Side-chain edits in a nanobody directed at a 2'-5' RNA ligase family protein

The target was a 2'-5' RNA ligase family protein from Microbacterium.

Target sequence: MPEPRYGIFLRPDPTLAWAVTQITHALRAQFGLLSSAAFPPHVTIQGSLAITTSVEELEAAVDRAITARPPLLLINTGIRTPDPGIPIDVHTDERGEPNTELQRLAHAIFDAVLPLGVVGDDRLSPRTPQAFHAHLSLASHDLARRPDLYREVRDFVEGLPIVIPSRSFCDTVSLFEFHTERSWYDAWWETLTWRHLRSWTLR

Starting nanobody, numbered sequentially along the chain: QVQLVESGGGLVQPGGSLRLSCAASRSISRFLYMGWYRQAPGKERESVASHTNDGRIYYADSVKGRFTISRDNAKNTVYLQMNSLKPEDTAVYYCTTILDFDSYLSWGQGTQVTVSS

Backbone model:
Amino acid sequence: MPEPRYGIFLRPDPTLAWAVTQITHALRAQFGLLSSAAFPPHVTIQGSLAITTSVEELEAAVDRAITARPPLLLINTGIRTPDPGIPIDVHTDERGEPNTELQRLAHAIFDAVLPLGVVGDDRLSPRTPQAFHAHLSLASHDLARRPDLYREVRDFVEGLPIVIPSRSFCDTVSLFEFHTERSWYDAWWETLTWRHLRSWTLR
Amino acid sequence: QVQLVESGGGLVQPGGSLRLSCAASRSISRFLYMGWYRQAPGKERESVASHTNDGRIYYADSVKGRFTISRDNAKNTVYLQMNSLKPEDTAVYYCTTILDFDSYLSWGQGTQVTVSS
Repeated sequence: MPEPRYGIFLRPDPTLAWAVTQITHALRAQFGLLSSAAFPPHVTIQGSLAITTSVEELEAAVDRAITARPPLLLINTGIRTPDPGIPIDVHTDERGEPNTELQRLAHAIFDAVLPLGVVGDDRLSPRTPQAFHAHLSLASHDLARRPDLYREVRDFVEGLPIVIPSRSFCDTVSLFEFHTERSWYDAWWETLTWRHLRSWTLR
Repeated sequence: QVQLVESGGGLVQPGGSLRLSCAASRSISRFLYMGWYRQAPGKERESVASHTNDGRIYYADSVKGRFTISRDNAKNTVYLQMNSLKPEDTAVYYCTTILDFDSYLSWGQGTQVTVSS
């Protein structure tokens, strides 16, 4: 059983979260797509972290990084293409300009976790601010393995009677612990479980 | 994060062949997904071929039978062998990858392929 991995997530407001949940569950039911449905709805700020320190030290670092940081308004600019999965893009404002508070949050969390020696099995580093691109996945890793299904899945999503909000007011950052009985580099979604460790309210 | 560098593009006559390479900055033996996309002028970037670590291989209908994707784990390199090239294959070719749980897509800078008489 591999060691646990950690995720630091921005939580969408209830309206966007519910839309994502309905879509991911419909994709699970129709196509057996599990990789996105296995998670709570989220925007990943830092993911797939393997820590060399204690969970308590990771929690404390996140706590310090988000203290006194304001809530965020995310703008849904549509499904990002091309992509082998189906991500909702929430990275910029409505004019395509940087979402400054989102960028600041991503930088603060990166700075906070970097000194902890958070390194994966193959020496993974925390995701740099330059590599950060905010999104919510409707379909991900297992769809990527099935490019022959991509168009059918995409058409199915677009035909669902589910309105995806154009905006999401986000005031919560959460820390999660993930477990799988599979490899993190293969079908991890088949047995993925998680435990919520802590949430913080942005003010 | 993974850095990807494509090479092997160039100018070739219709019916010719090219072999594209995508060198990765880390071991590719653990990549969940390795893909080739292409973008012709004025068009959207489109999937061409992919290889996943469970052994599945995909080709777009427009290239099936002409293109072959492969990998060399010792060299951390993915290849796209392109045979029987047509003018319609003219594009910038990009490689991309998904490494593990919760990784973003990584993209290379692209390599130009031009097929003309």

All structures and binding outcomes described here were computed by a predictive model, and none was measured experimentally.

Step 1. The CDR3 edit F101T reduced predicted binding. The phenylalanine had sat among the target's Phe39, Phe178, Trp184, Trp188 and Leu192, with backbone hydrogen bonds to Ser48 and Trp184. Threonine only grazed its neighbours and was probably too small for this hydrophobic pocket. The starting nanobody remained the working design.

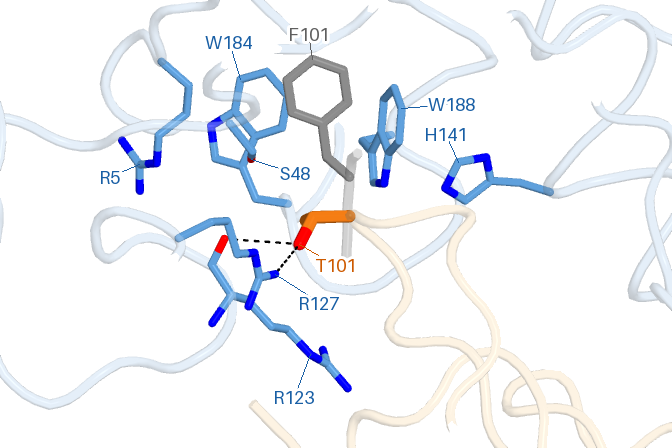
F101T beside target Ser48, Trp184 and Trp188, with the old side chain gray, the new one orange and target residues blue. Here and below, any dashes link polar atoms that lie close in one sampled model; the text follows the consensus of the predictions, so the two can differ.

Step 2. With S103Y in CDR3, predicted affinity rose. Serine had scarcely reached the target, whereas tyrosine lay against its Asp83, Ser140 and His141 and hydrogen-bonded to Asp83 and the Gly85 backbone. A ring tipped with a hydroxyl apparently supplied both reach and polar anchoring, outweighing some contacts lost nearby. The edit was kept.

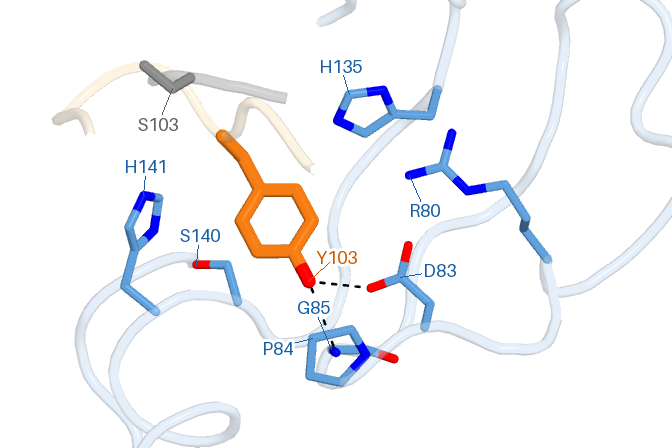
S103Y with target Asp83, Gly85, Ser140 and His141.

Step 3. S50T/D102P left predicted binding essentially unchanged. In CDR2, Thr50 made fuller contact with the target's Pro147. In CDR3, Pro102 stayed against target Gly47 and Ser48 but gave up the aspartate's salt bridge to Arg127. Gain and loss may have cancelled, and neither edit was retained.

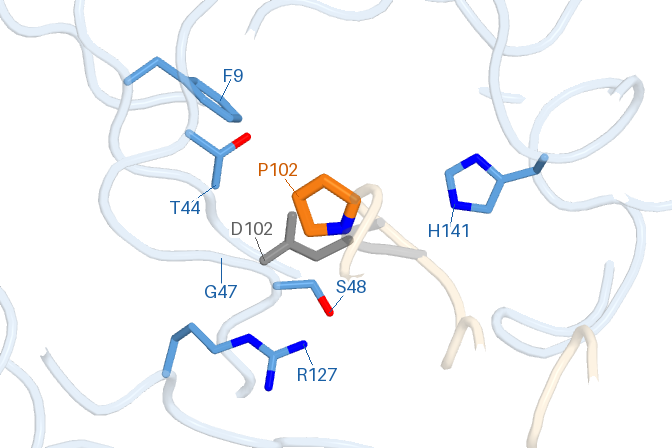
D102P near target Gly47, Ser48 and Arg127.

Step 4. The predicted effect of S50T/R56G, both in CDR2, was neutral. Thr50 again met the target's Pro147. Arg56 had only brushed target Arg145 and Arg146, which share its charge, so there was probably little to lose when glycine left no lasting contact. The working design stayed as it was.

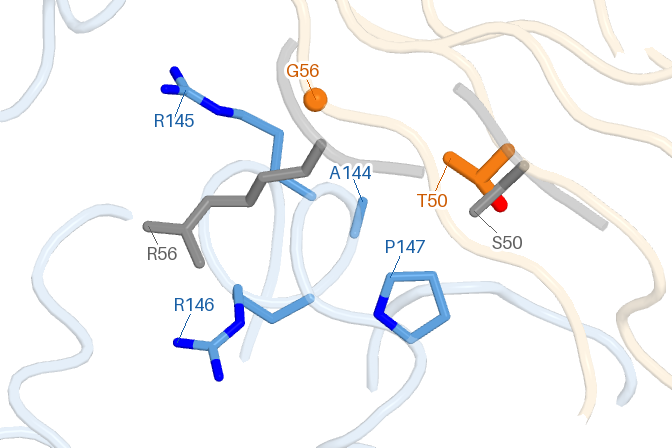
S50T/R56G alongside target Arg145, Arg146 and Pro147.

Step 5. Computed binding held level after R26V/L105I. In CDR1, Val26 still touched the target's Asp122 but lost both a salt bridge to Asp121 and a close approach to the positive Arg123, possibly offsetting changes. In CDR3, Ile105 kept the leucine's contact with target Pro84, though not with Asp83. The pair was set aside.

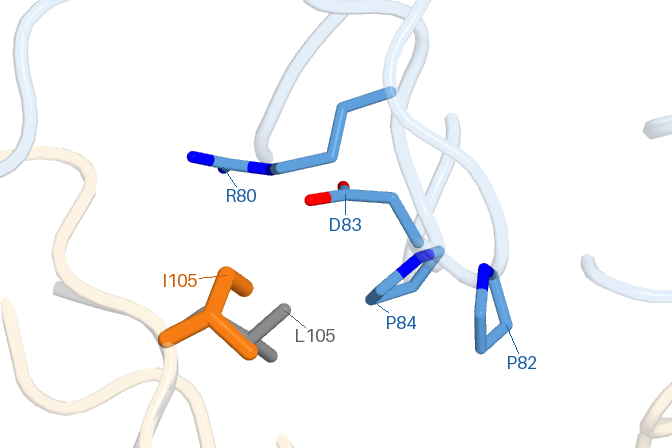
L105I next to target Pro82, Asp83 and Pro84.

Step 6. With Y58N/Y103P, predicted affinity fell sharply. Pro103 remained against the target's Ser140 and His141 but could not reproduce the tyrosine's hydrogen bonds to Asp83 and Gly85, and it may also have constrained the loop. In CDR2, the shorter Asn58 reached target Pro147 but no longer Asp148. Either edit could have contributed, and both were discarded.

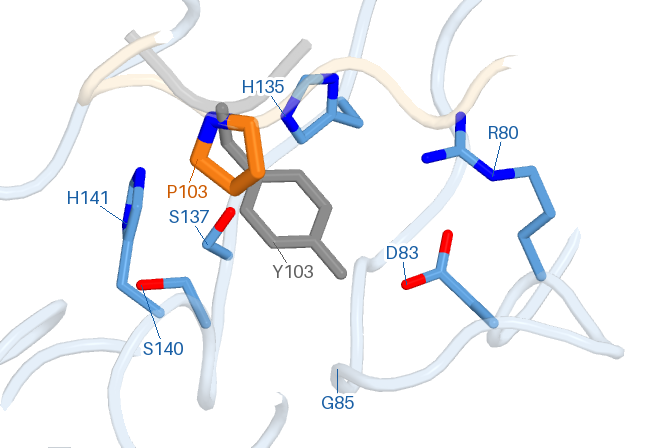
Y103P with target Asp83, Gly85, Ser140 and His141.

Step 7. S50V/Y103N had a negative predicted effect. Val50 gained contact with the target's Pro147, but Asn103 lost the tyrosine's hold on target Asp83, Gly85 and Ser140. Although the edits were not separated, the resemblance to the original serine suggested that a short polar side chain could not span this gap. The working design kept Ser50 and Tyr103.

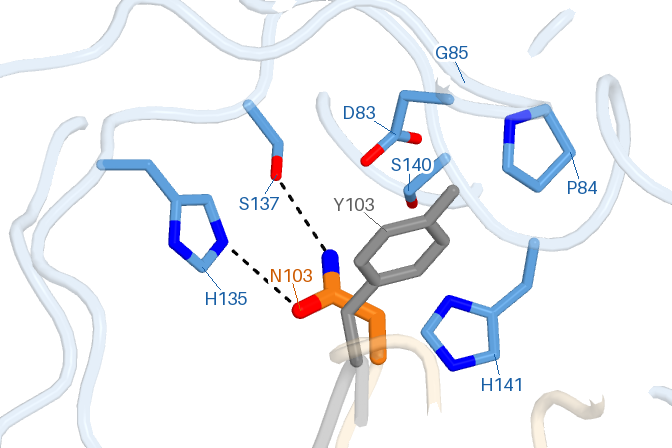
Y103N facing target Asp83, Gly85 and His141.

Step 8. R26F made no appreciable difference to predicted binding and was not adopted. Like valine, phenylalanine rested on the target's Asp122 without the attraction to Asp121 or the likely repulsion from Arg123. That such different residues fared alike suggested a permissive position.

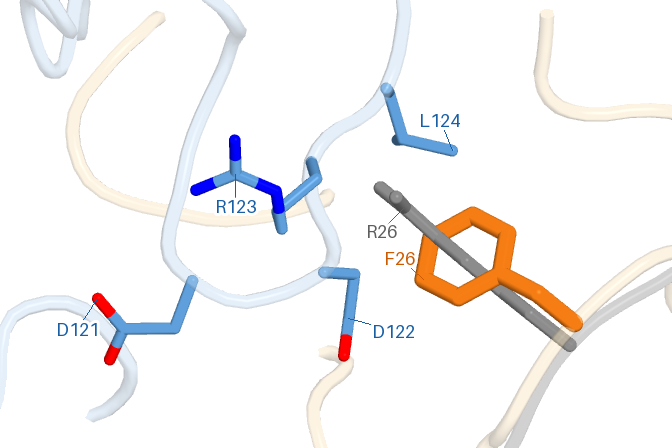
R26F beside target Asp121, Asp122 and Arg123.

Step 9. Computed binding went up with R30L/F101T. In CDR1, Leu30 removed a positive charge from beside the target's Arg123 and lay against that residue and Asp122. The binder's Asp100 gained a salt bridge to the same arginine and a backbone hydrogen bond to target Trp188. Thr101 gave up most of the hydrophobic pocket and rested on target Trp184 and Tyr185. Since F101T alone had been unfavorable, relief of repulsion was a plausible explanation, but R30L was never tried alone and the background now included Tyr103. Both edits were carried forward.

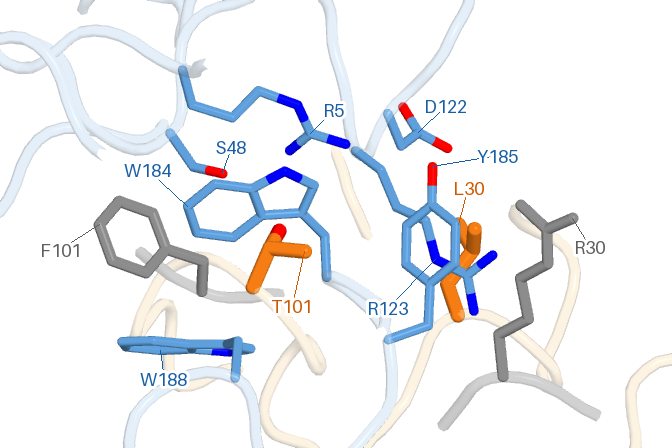
R30L/F101T among target Asp122, Arg123, Trp184 and Tyr185.

Step 10. Predicted binding was reduced by L32V/D102N. In CDR1, Leu32 had spanned the target's His141, Arg145 and Trp189, of which the shorter valine reached only His141. Asn102 hydrogen-bonded to the backbone of target Gly47 but, being neutral, forfeited the salt bridge to Arg127. Lost packing, lost charge or both could have been responsible, and the pair was dropped.

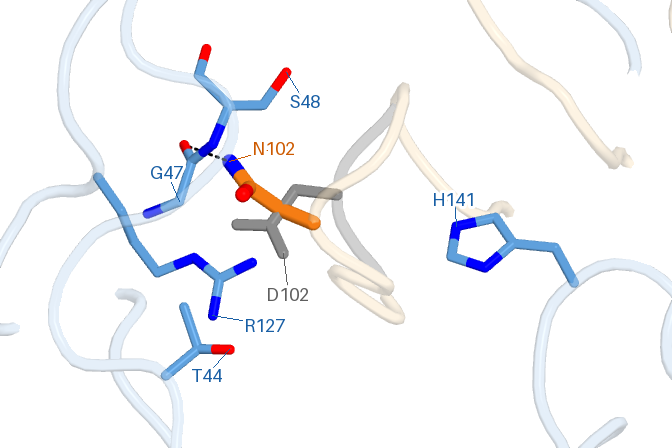
D102N near target Gly47 and Arg127.

Step 11. With the CDR3 pair D100T/Y104E, predicted binding was improved. Tyr104 had leaned on the target's Arg127 and Ala131, whereas glutamate formed salt bridges with Arg123 and Arg127. Thr100 surrendered the aspartate's bridge to target Arg123 but added contact with Asp186 and a backbone hydrogen bond to His141. The binder's Leu99 also engaged target Arg123 and His141. The loop's negative charge had in effect moved to a site that seemed better placed for the arginine pair. Both edits entered the working design.

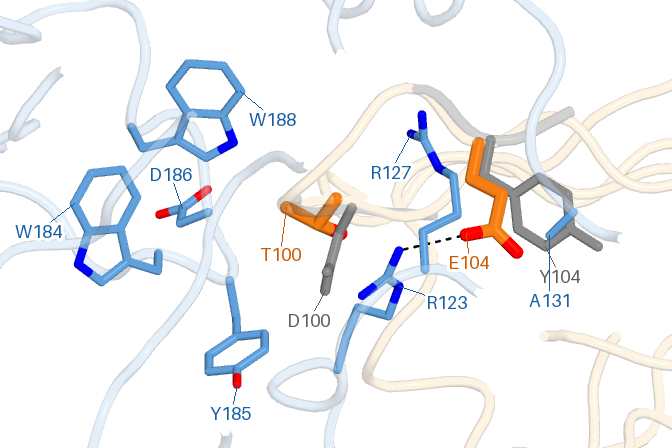
D100T/Y104E with target Arg123, Arg127, Tyr185 and Asp186.

Step 12. Y33W/Y58W sent computed binding steeply down. In CDR1, Trp33 met the same target residues as tyrosine, Pro84 and Ala144, while Trp58 retained target Pro147 but lost Asp148. Elsewhere, binder Asn53 lost its hydrogen bond to the target's Tyr185 backbone, and binder Leu99 lost its new contacts. The larger rings may have shifted the nanobody on its site. Neither was kept.

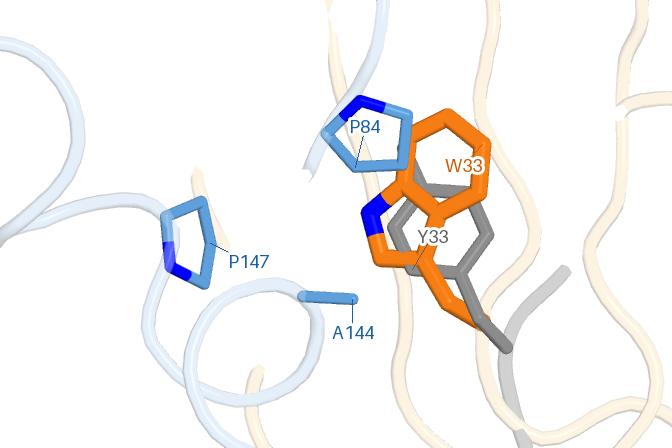
Y33W beside target Pro84, Ala144 and Pro147.

Step 13. After L32F/Y33L, predicted affinity stayed about the same. Phe32 preserved the leucine's contacts with target His141, Arg145 and Trp189, suggesting room for a larger hydrophobic group. Leu33 held target Ala144 but not Pro84, and binder Asn53 and Asp54 lost some contact with target Arg145. The contacts did not explain why these losses cost so little. The working design was left unaltered.

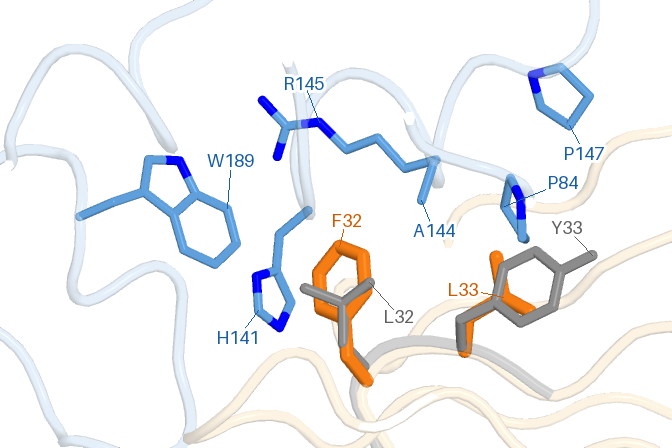
L32F/Y33L among target Pro84, His141, Ala144, Arg145 and Trp189.

Step 14. The predicted effect of L32Q was negative. Glutamine still reached the target's His141 and Trp189 but not Arg145, and contacts gained elsewhere evidently did not compensate. A polar amide probably suited this patch of rings and arginine side chain less well than a hydrophobic group did. Leu32 was retained.

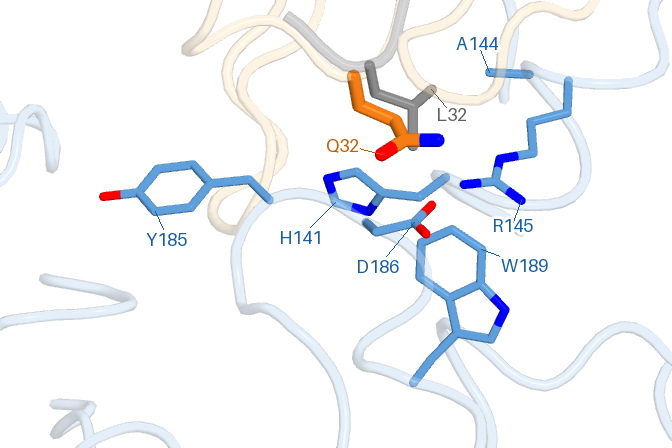
L32Q with target His141, Arg145 and Trp189.

Step 15. The CDR2 edit D54T greatly reduced predicted binding. Asp54 had lain against the target's Arg145 and formed a salt bridge with it, which neutral threonine cannot do. The variant could not be placed reliably on the target, so its contacts were unknown and loss of the charge pair was only the likely cause. The edit was rejected.

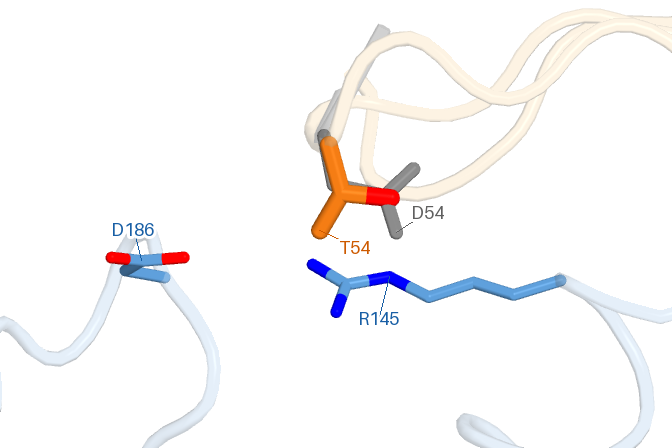
D54T, overlaid on the working design's pose, near target Arg145 and Asp186.

The best design overall was that of step 11, carrying R30L/D100T/F101T/S103Y/Y104E. Its predicted binding was greatly improved over the start, and its interface was modelled with confidence.

Final sequence: QVQLVESGGGLVQPGGSLRLSCAASRSISLFLYMGWYRQAPGKERESVASHTNDGRIYYADSVKGRFTISRDNAKNTVYLQMNSLKPEDTAVYYCTTILTTDYELSWGQGTQVTVSS

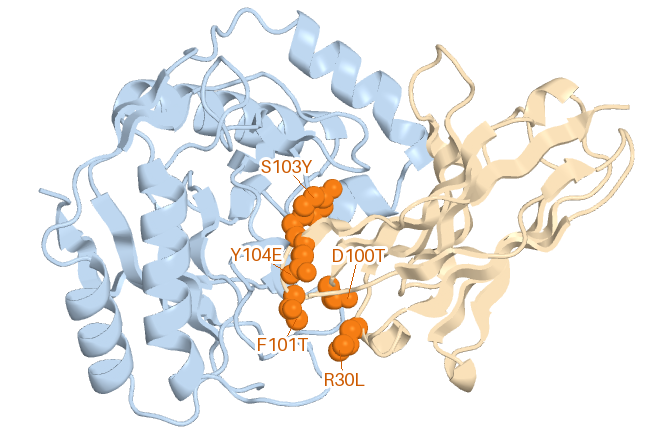
The whole final complex, with the target pale blue, the binder pale orange and side chains that differ from the start as orange spheres.

Taken together, the predictions favored acidic binder residues opposite the target's arginines: Asp54 against Arg145, and Asp102 and Glu104 against Arg123 and Arg127. They also favored tyrosine at binder position 103, long enough to hydrogen-bond to target Asp83 and Gly85, and a sizeable hydrophobic residue at position 32, covering target His141, Arg145 and Trp189. Single edits supported the choices at 32, 54 and 103. Support for the binder's Leu30, Tyr58, Thr100, Asp102 and Glu104 came only from paired edits and was less certain. Position 101 depended on context, while position 26 tolerated varied side chains.

The changes to avoid, by these predictions, were removing the charge at binder position 54, shortening the side chain at 103, and making 32 polar. More tentatively, they argued against a positive charge at position 30 beside target Arg123, and against replacing binder Tyr58, since both variants that did so lost contact with target Asp148 and fell sharply in predicted affinity.